The binder covers a mostly helical face of the Hpt protein from Afipia. Methionine, leucine and other nonpolar side chains line the middle of this surface, with a short loop at one end and charged and polar groups around the edges.

The target sequence is: MQFSIEQVPWMPSPPLVPMPMPLDLSYLRSMTLGDIRLEREVLEMFKAQTRDLLAQLAPRPENAAELAHTLKGSARAIGAFEVGEAAYALESGLREHSGFAAAFKQLRGSVDEAFAAIDAHLAGGNLSR

The starting binder, a 63-residue minibinder, is: FLEALERLIEALAESKGFPEAERLARRMERRVEEIEGIPDPEERRRRAREVLLEVFRELFRNA

Predicted complex (target, then binder):
């Protein structure tokens, strides 16, 4: 019979540095019905769209708020909630005419983290094979 | 299935607007009715996957 030790005496379990969750895999699975092939297609489509939207956003187009709004919706649909929040912040700043450069930099950072998580997830599914 | 489809239609409405989401929702209603009439559970799952993929493609359409 196996059982866990209740606590580790070398350290009280302090809260670790809060980790952002760049990809909520549980949410993604719920939206794709647990279909691994659908997940891969959806994640690849998200990466392609996001890469394109960031490229269009970089020169501060007149429709930047619409582009940010699109990215917010797409990110939330797959569980990339930090990207969605960063896109929301960028969209909000554009509508208030403030803070584009800082918000865009934050969005790019969030996208970088999400893409890393996506790549890790896809590689984890194929790593031993 | 219906929960994921509803959430995706809502995401499409937020992203692309209600007129586009409404047109897609009406198209998907027929697809859902056809799927519900399929007796084989595995065929229902395959058709549900196709529906979700179509909606995801619409959500991610850049052109």
């Amino acid at each position: 019979m196996q059982f866990s030790i209740e606590q580790v005496p070398w350290m009280p379990s302090p809260p670790l540095v809060p980790m952002p969750m760049p990809l909520d895999l549980s949410y993604l699975r719920s939206m794709t019905l647990g279909d691994i092939r659908l997940e891969r297609e959806v994640l690849e489509m998200f990466k392609a769209q996001t890469r394109d939207l960031l490229a269009q956003l970089a020169p501060r187009p007149e429709n930047a708020a619409e582009l940010a709004h699109t990215l917010k919706g797409s990110a939330r649909a797959i569980g990339a909630f930090e990207v969605g929040e960063a896109a929301y912040a960028l969209e909000s700043g554009l509508r208030e005419h403030s803070g584009f450069a800082a918000a865009f930099k934050q969005l790019r950072g969030s996208v970088d983290e999400a893409f890393a998580a996506i790549d890790a997830h896809l590689a984890g599914g194929n790593l031993s094979r | 299935f219906l929960e994921a489809l509803e959430r995706l239609i809502e995401a499409l409405a937020e992203s692309k607007g209600f007129p586009e989401a409404e047109r897609l929702a009406r198209r998907m209603e027929r697809r859902v009715e056809e799927i519900e009439g399929i007796p084989d559970p595995e065929e229902r799952r395959r058709r549900a996957r196709e529906v979700l993929l179509e909606v995801f493609r619409e959500l991610f359409r850049n052109a």

Nothing here comes from a binding experiment, as the structures and the effects of substitutions are all computed. The binder meets the target mainly through its helices 1 and 3. Every substitution is in the binder, and each mutant is compared with the parent sequence, meaning the best design up to that point.

We begin in helix 3 with L53→F and L59→F. L53 lies against target L38 and E41, while L59 only grazes target Q49, S74 and A77. With both substitutions, the binder likely ranks below the parent sequence. F53 reaches target M45 as well, and F59 meets A77 and makes a backbone hydrogen bond to S74, but binder E14 loses its hydrogen bond to target H69. The bulkier rings may disturb how the helices sit, though neither can be singled out.

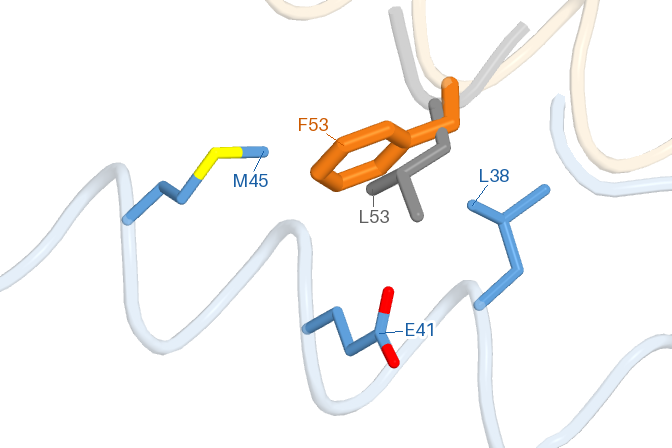
L53→F beside target L38, E41 and M45, with the old side chain gray, the new one orange and target residues blue. In every panel, a dashed line is a polar contact in that particular model; the text counts only contacts that most of the models share.

L59→I revisits the leucine that skims target Q49, S74 and A77. This mutant is expected to bind on par with the parent sequence, which we keep. The isoleucine settles against S74 and A77, and binder A11 now touches A77 too. The branched side chain seems to fit, without adding enough to matter here.

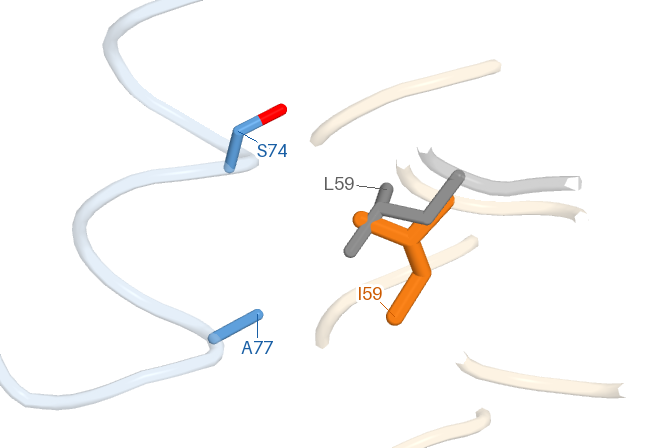
L59→I with target S74 and A77.

Next come F56→Q and N62→R. F56 rests on target T32 and V42, and N62, in the binder's tail, brushes target Q49 and D52. Grafting these onto the parent sequence is predicted to loosen its grip greatly. The mutant cannot be placed reliably on the target, so there are no new contacts to read. I suspect the exchange of a central aromatic ring for a polar amide, although N62→R may contribute.

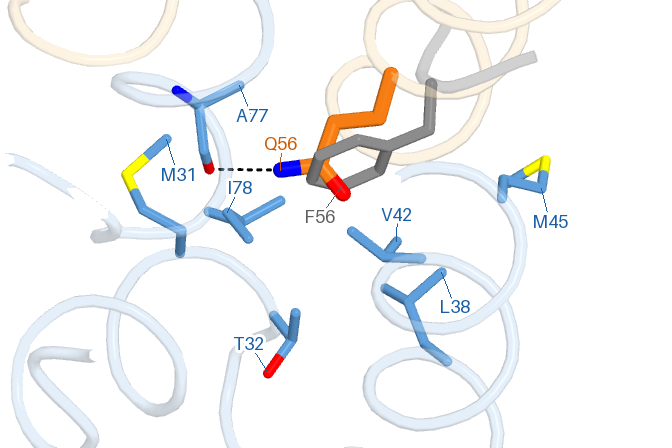
F56→Q among target M31, T32, L38, V42, M45, A77 and I78.

S15→A and L59→E alter two lightly engaged residues, S15 near target H69 and T70, and L59 near target S74 and A77. The predicted effect on binding is a loss. A15 contacts target G73 and makes a backbone hydrogen bond to H69, while E59 hydrogen-bonds to the backbone of S74. Those bonds may not repay the cost of stripping water from a carboxylate, but the two substitutions are not separated.

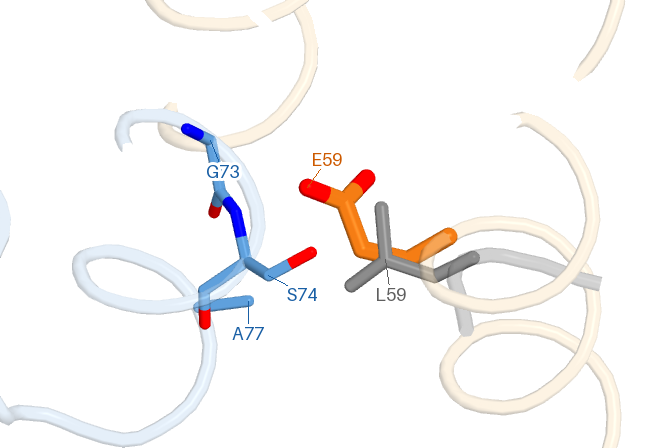
L59→E with target G73, S74 and A77.

R7→Y and F60→A change both contacting helices. R7 lies along target M31, and F60 sits among target M45, F46, Q49 and S74. For this mutant, binding is expected to decrease relative to the parent sequence. No dependable binding geometry emerges. An alanine would leave most of the phenylalanine's space empty, a plausible cause, though the tyrosine's part is unknown.

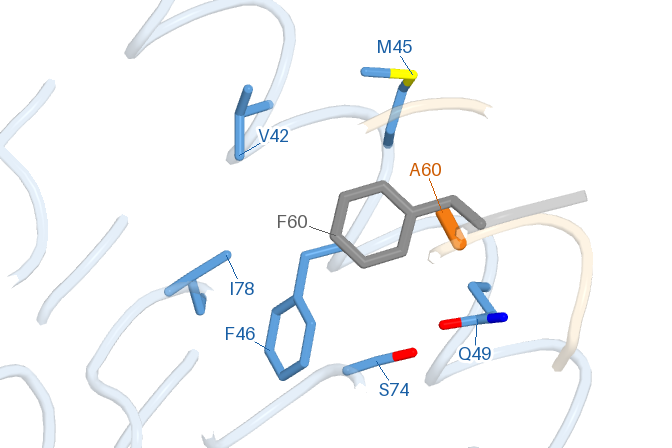
F60→A, laid onto the earlier design's pose, with target V42, M45, F46, Q49, S74 and I78.

L53→R puts a charge in place of the leucine touching target L38 and E41. If it is applied, predicted binding stays flat, and the parent sequence stands. The arginine keeps the L38 contact and forms a salt bridge with E41. Binder F56 gains target M31, while binder L52 loses L38. This site borders both nonpolar and acidic surface, which probably lets a long, flexible cation stand in for leucine.

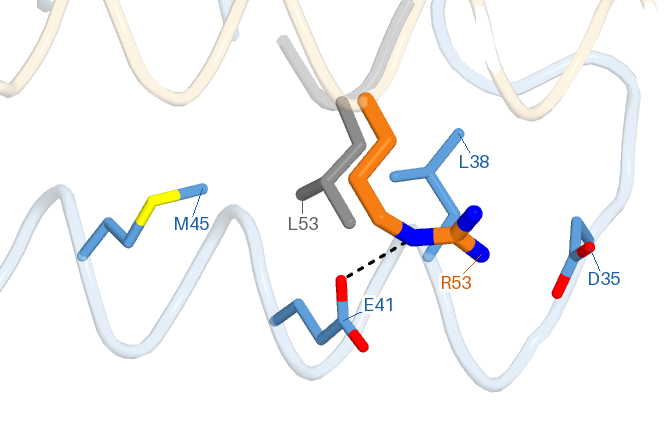
L53→R with target D35, L38, E41 and M45.

Now take A11→I and R49→I. A11 hardly reaches target G73 and A77. Binder R49 contacts target L38 and forms a salt bridge with target D35, but also lies near the like charge of target R37. With this pair, the binder likely ranks above the parent sequence, and the mutant becomes the new parent. I11 lies against target G73, R76 and A77, and I49 still touches D35 and L38. Filling the space above the small glycine and alanine may help, as may removing the repulsion from R37, even at the price of a salt bridge.

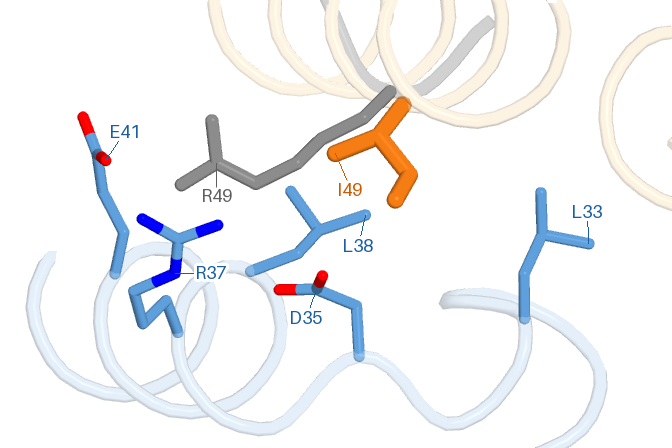
R49→I with target L33, D35, R37, L38 and E41.

F1→R replaces the binder's N-terminal phenylalanine, which leans on target L33. This mutant is predicted to bind much more strongly than the parent sequence, and the substitution is carried forward. R1 has no persistent contact with the target. Elsewhere, binder F56 gains target M31 and A77, while binder N62 loses a hydrogen bond to target D52. The contacts do not explain so large an effect; perhaps a solvent-loving terminus lets the rest of the binder seat better.

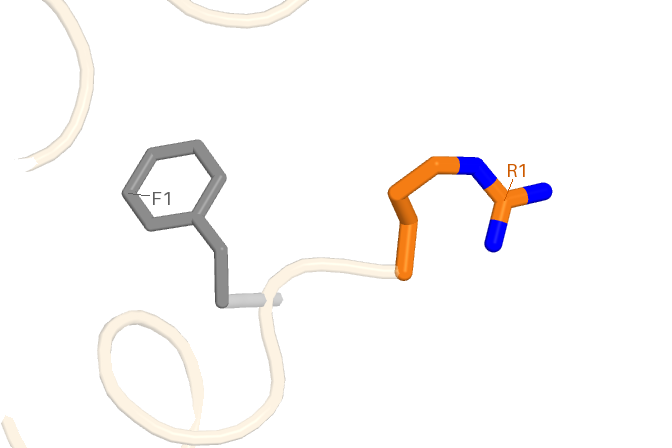
F1→R, with the old binder laid onto the new pose and no target residue close enough to draw.

L53→F and F60→L move an aromatic ring along helix 3. L53 touches target L38 and E41, and F60 occupies the site around target M45 and F46. Grafting the pair onto the parent sequence is predicted to weaken its hold sharply. F53 adds target R37 to its neighbors, while L60 touches target V42, M45 and S74 but not F46 or Q49. Both mutants containing F53 have fared poorly, hinting that a rigid ring is awkward there, though it is never tested alone.

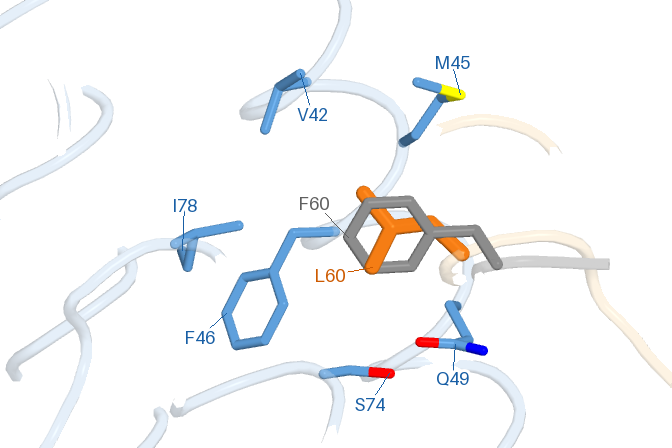
F60→L among target V42, M45, F46, Q49, S74 and I78.

L2→I and L52→W concern the target's loop, where both leucines touch L33, with binder L52 also reaching target L38. The prediction for binding is a large loss. I2 has no lasting target contact, whereas W52 keeps both neighbors and hydrogen-bonds to the backbone of target M31. Binder R45 trades its hydrogen bond to the L33 backbone for a salt bridge with target D35, and binder F56 and R57 lose target A77 and M45, respectively. Although binder F60 gains contacts, the rearrangement suggests that tryptophan is too large here; I2 may share the blame.

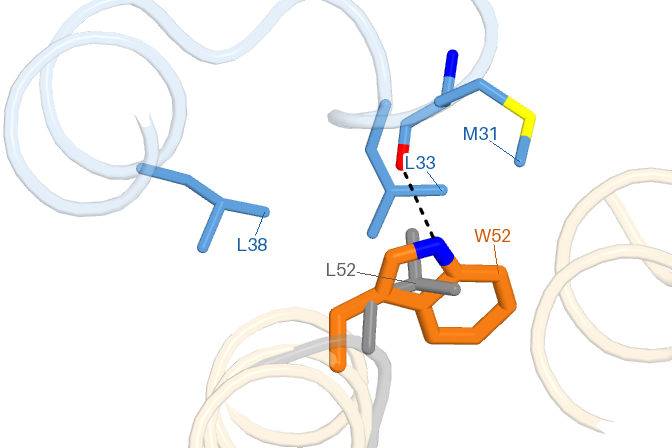
L52→W with target M31, L33 and L38.

The next mutant carries E14→W and I49→P. E14 has a backbone hydrogen bond to target H69 and a salt bridge with target R76, while I49 covers target D35 and L38. Binding is expected to fall relative to the parent sequence. The binder shifts on the target, with W14 keeping the H69 bond but not the salt bridge, and P49 touching target L33 and D35 but not L38. Binder R45 and F56 lose their holds on target L33 and A77. Proline probably distorts helix 3, though the tryptophan could also drive the shift.

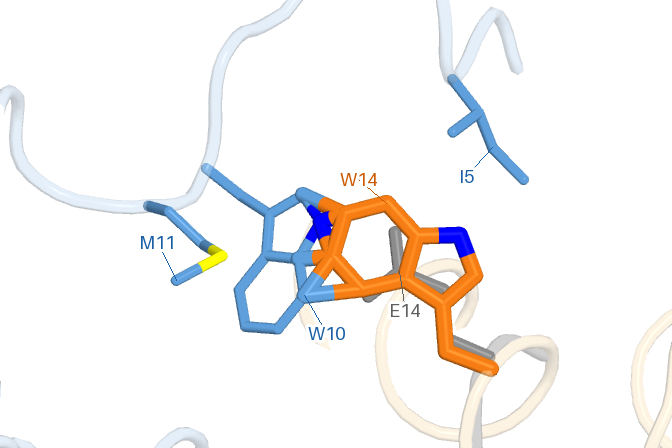
E14→W, with the old binder laid onto the new pose, and target I5, W10 and M11.

E14→D and R57→K preserve charge at two salt bridges, E14 with target R76 and R57 with target E41; R57 also lies on target M45. If both are applied, predicted binding holds steady, and we keep the parent sequence. The shorter side chains give up both bridges, yet D14 retains the backbone bond to target H69 and K57 the M45 contact. These peripheral ion pairs appear to be worth little, perhaps because water competes for them.

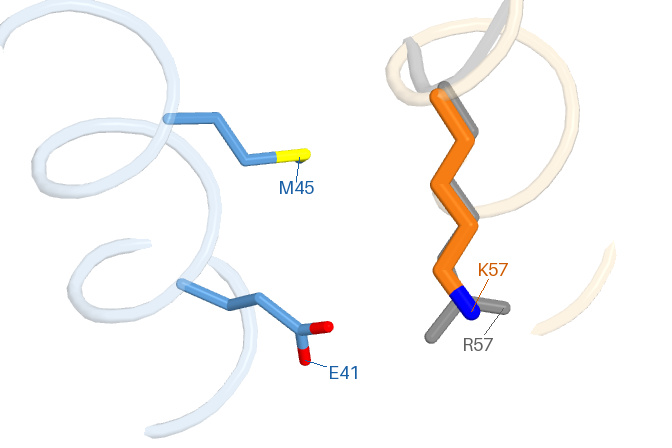
R57→K with target E41 and M45.

L8→D changes a helix 1 leucine that rests on target M31. With it, the binder likely ranks below the parent sequence. The aspartate still touches M31, but binder F56 loses target A77. A carboxylate is a poor partner for methionine and is less favorable in a helix, either of which could unsettle the nearby packing.

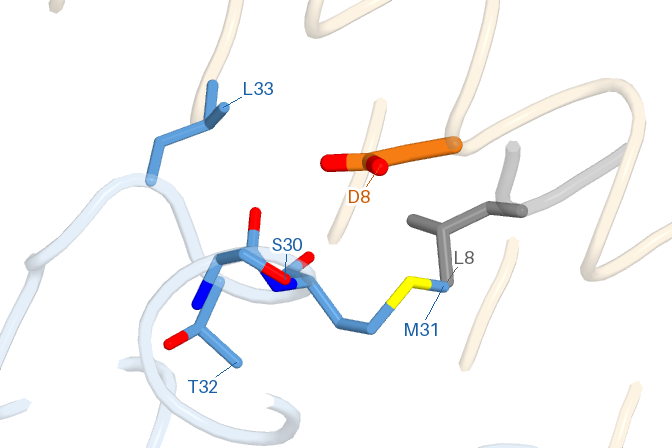
L8→D, with the old binder laid onto the new pose, and target S30, M31, T32 and L33.

S15→Q and L59→I both address the target helix running from H69 to A77. S15 is in marginal contact with target H69, T70 and G73, as is L59 with target Q49, G73, S74 and A77. This mutant is predicted to bind more strongly than the parent sequence, and both substitutions are kept. Q15 lies against T70 and hydrogen-bonds to its backbone and to S74, while I59 fits against S74 and A77. Binder L8 and F60 also gain target A77 and V42, respectively. Since L59→I alone was neutral in an earlier parent, the glutamine's longer reach is the likelier cause, though the two may cooperate.

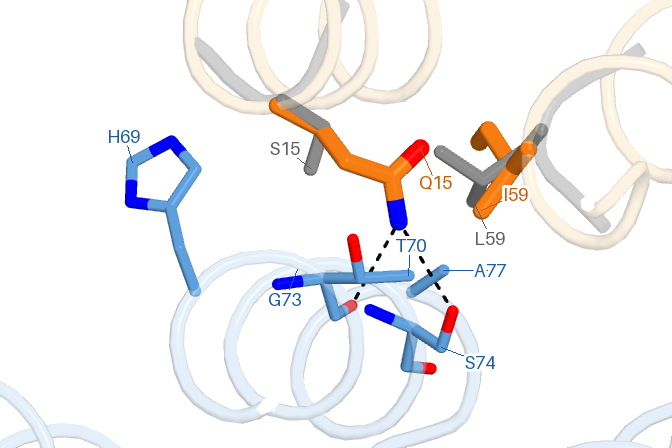
S15→Q and L59→I with target H69, T70, G73, S74 and A77.

R45→N shortens the binder arginine that hydrogen-bonds to the backbone of target L33. Grafting it onto the parent sequence leaves the predicted grip about the same, and it is not adopted. The asparagine scarcely reaches L33, so this bond at the rim seems dispensable.

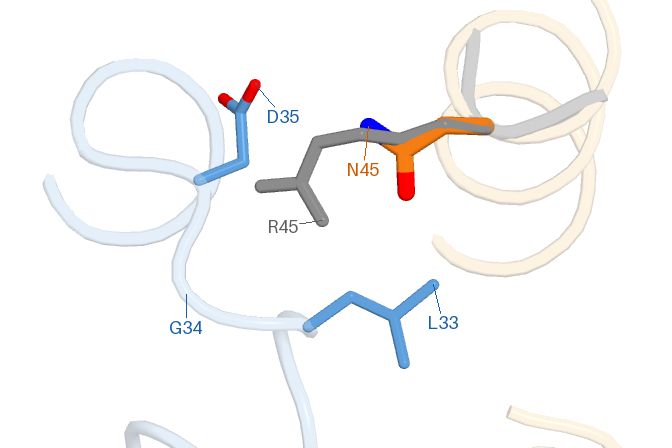
R45→N with target L33, G34 and D35.

Q15→S and I49→R restore two starting residues. Q15 is hydrogen-bonded to target T70 and S74, and I49 touches target D35 and L38. The computed verdict on binding is a loss. Serine gives up those hydrogen bonds, R49 regains the D35 salt bridge but misses L38, and binder I59 slips off S74. This fits the earlier gains with Q15 and I49, without telling us which matters more.

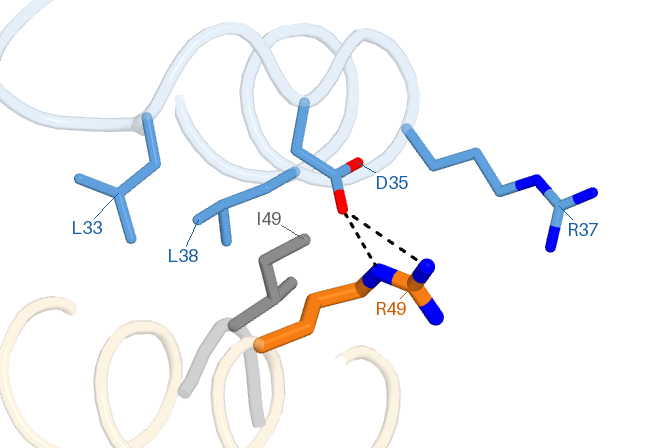
I49→R with target L33, D35, R37 and L38.

I49→V and F60→L trim two nonpolar side chains. I49 meets target D35 and L38, while F60 touches target V42, M45, F46, Q49, S74 and I78. Binding is expected to stay level with the parent sequence, which is retained. V49 keeps the same neighbors. L60 loses I78 but still reaches F46 and keeps a backbone hydrogen bond to Q49, and binder I59 gains one to S74. Leucine can apparently serve here, which points further toward F53 in the earlier pairing, although the parent has since changed.

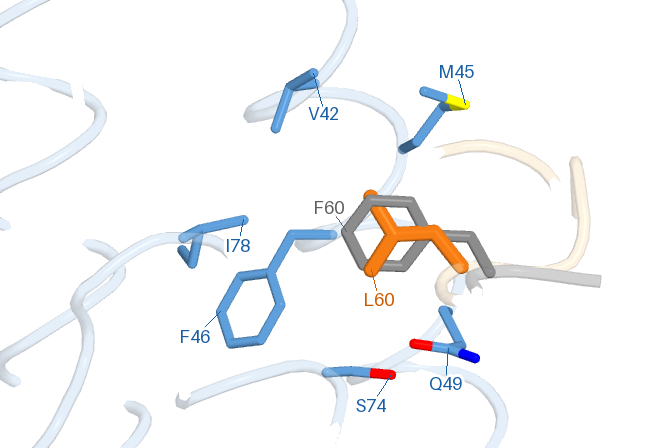
F60→L with target V42, M45, F46, Q49, S74 and I78.

L8→I and L53→V introduce β-branched side chains. L8 spans target M31 and A77, and L53 spans target L38 and E41. If both are applied, predicted binding goes down. I8 keeps only M31 and V53 only L38. Reduced reach and a weaker preference for helix may both contribute, and I cannot divide the cost between the sites.

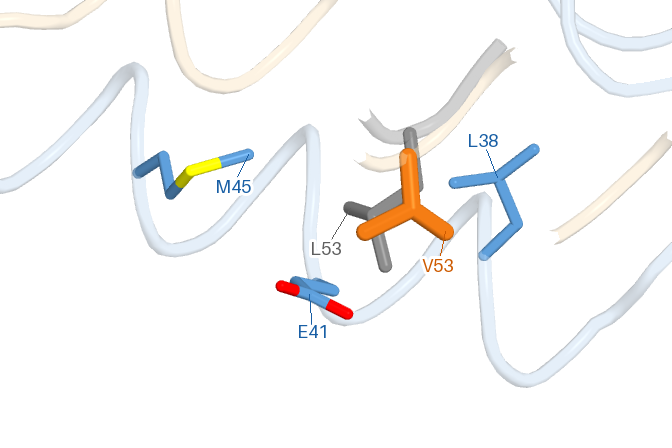
L53→V with target L38, E41 and M45.

The best design overall carries F1→R, A11→I, S15→Q, R49→I and L59→I. It is predicted to bind far better than the starting binder, with a confidently modelled interface.

Its sequence is: RLEALERLIEILAEQKGFPEAERLARRMERRVEEIEGIPDPEERRRRAIEVLLEVFREIFRNA

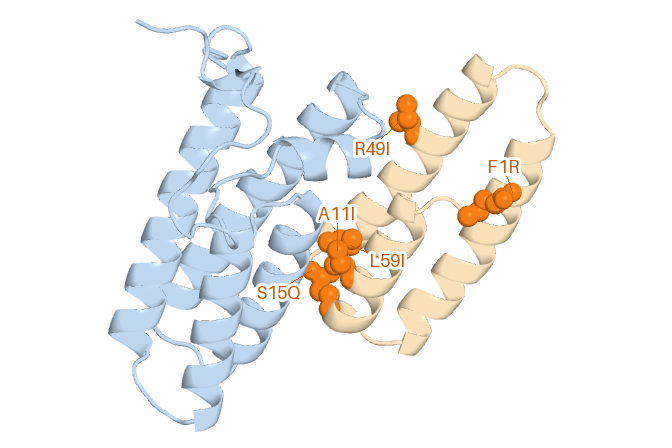
The final complex, with the target pale blue, the binder pale orange and side chains that differ from the start as orange spheres.

For this target, the predictions favor a nonpolar center, with binder F56 against target M31, T32, V42 and A77, and phenylalanine or leucine at binder position 60 against target M45 and F46. Around that center they favor leucines at binder positions 8 and 52, isoleucine at 11 over target G73 and A77, and isoleucine or valine at 49 beside target L38. Binder position 53 takes leucine or arginine, and isoleucine fits at 59. The favored polar residues are glutamine at binder position 15, reaching target T70 and S74, and arginine in place of the N-terminal phenylalanine. The salt bridges at the edge seem to count for little.

The predictions disfavor aspartate at binder position 8. Less certainly, because these substitutions came in pairs, they also argue against a polar residue at 56, alanine at 60, glutamate at 59, proline at 49, valine at 53, and large rings at 52, 53 or 59.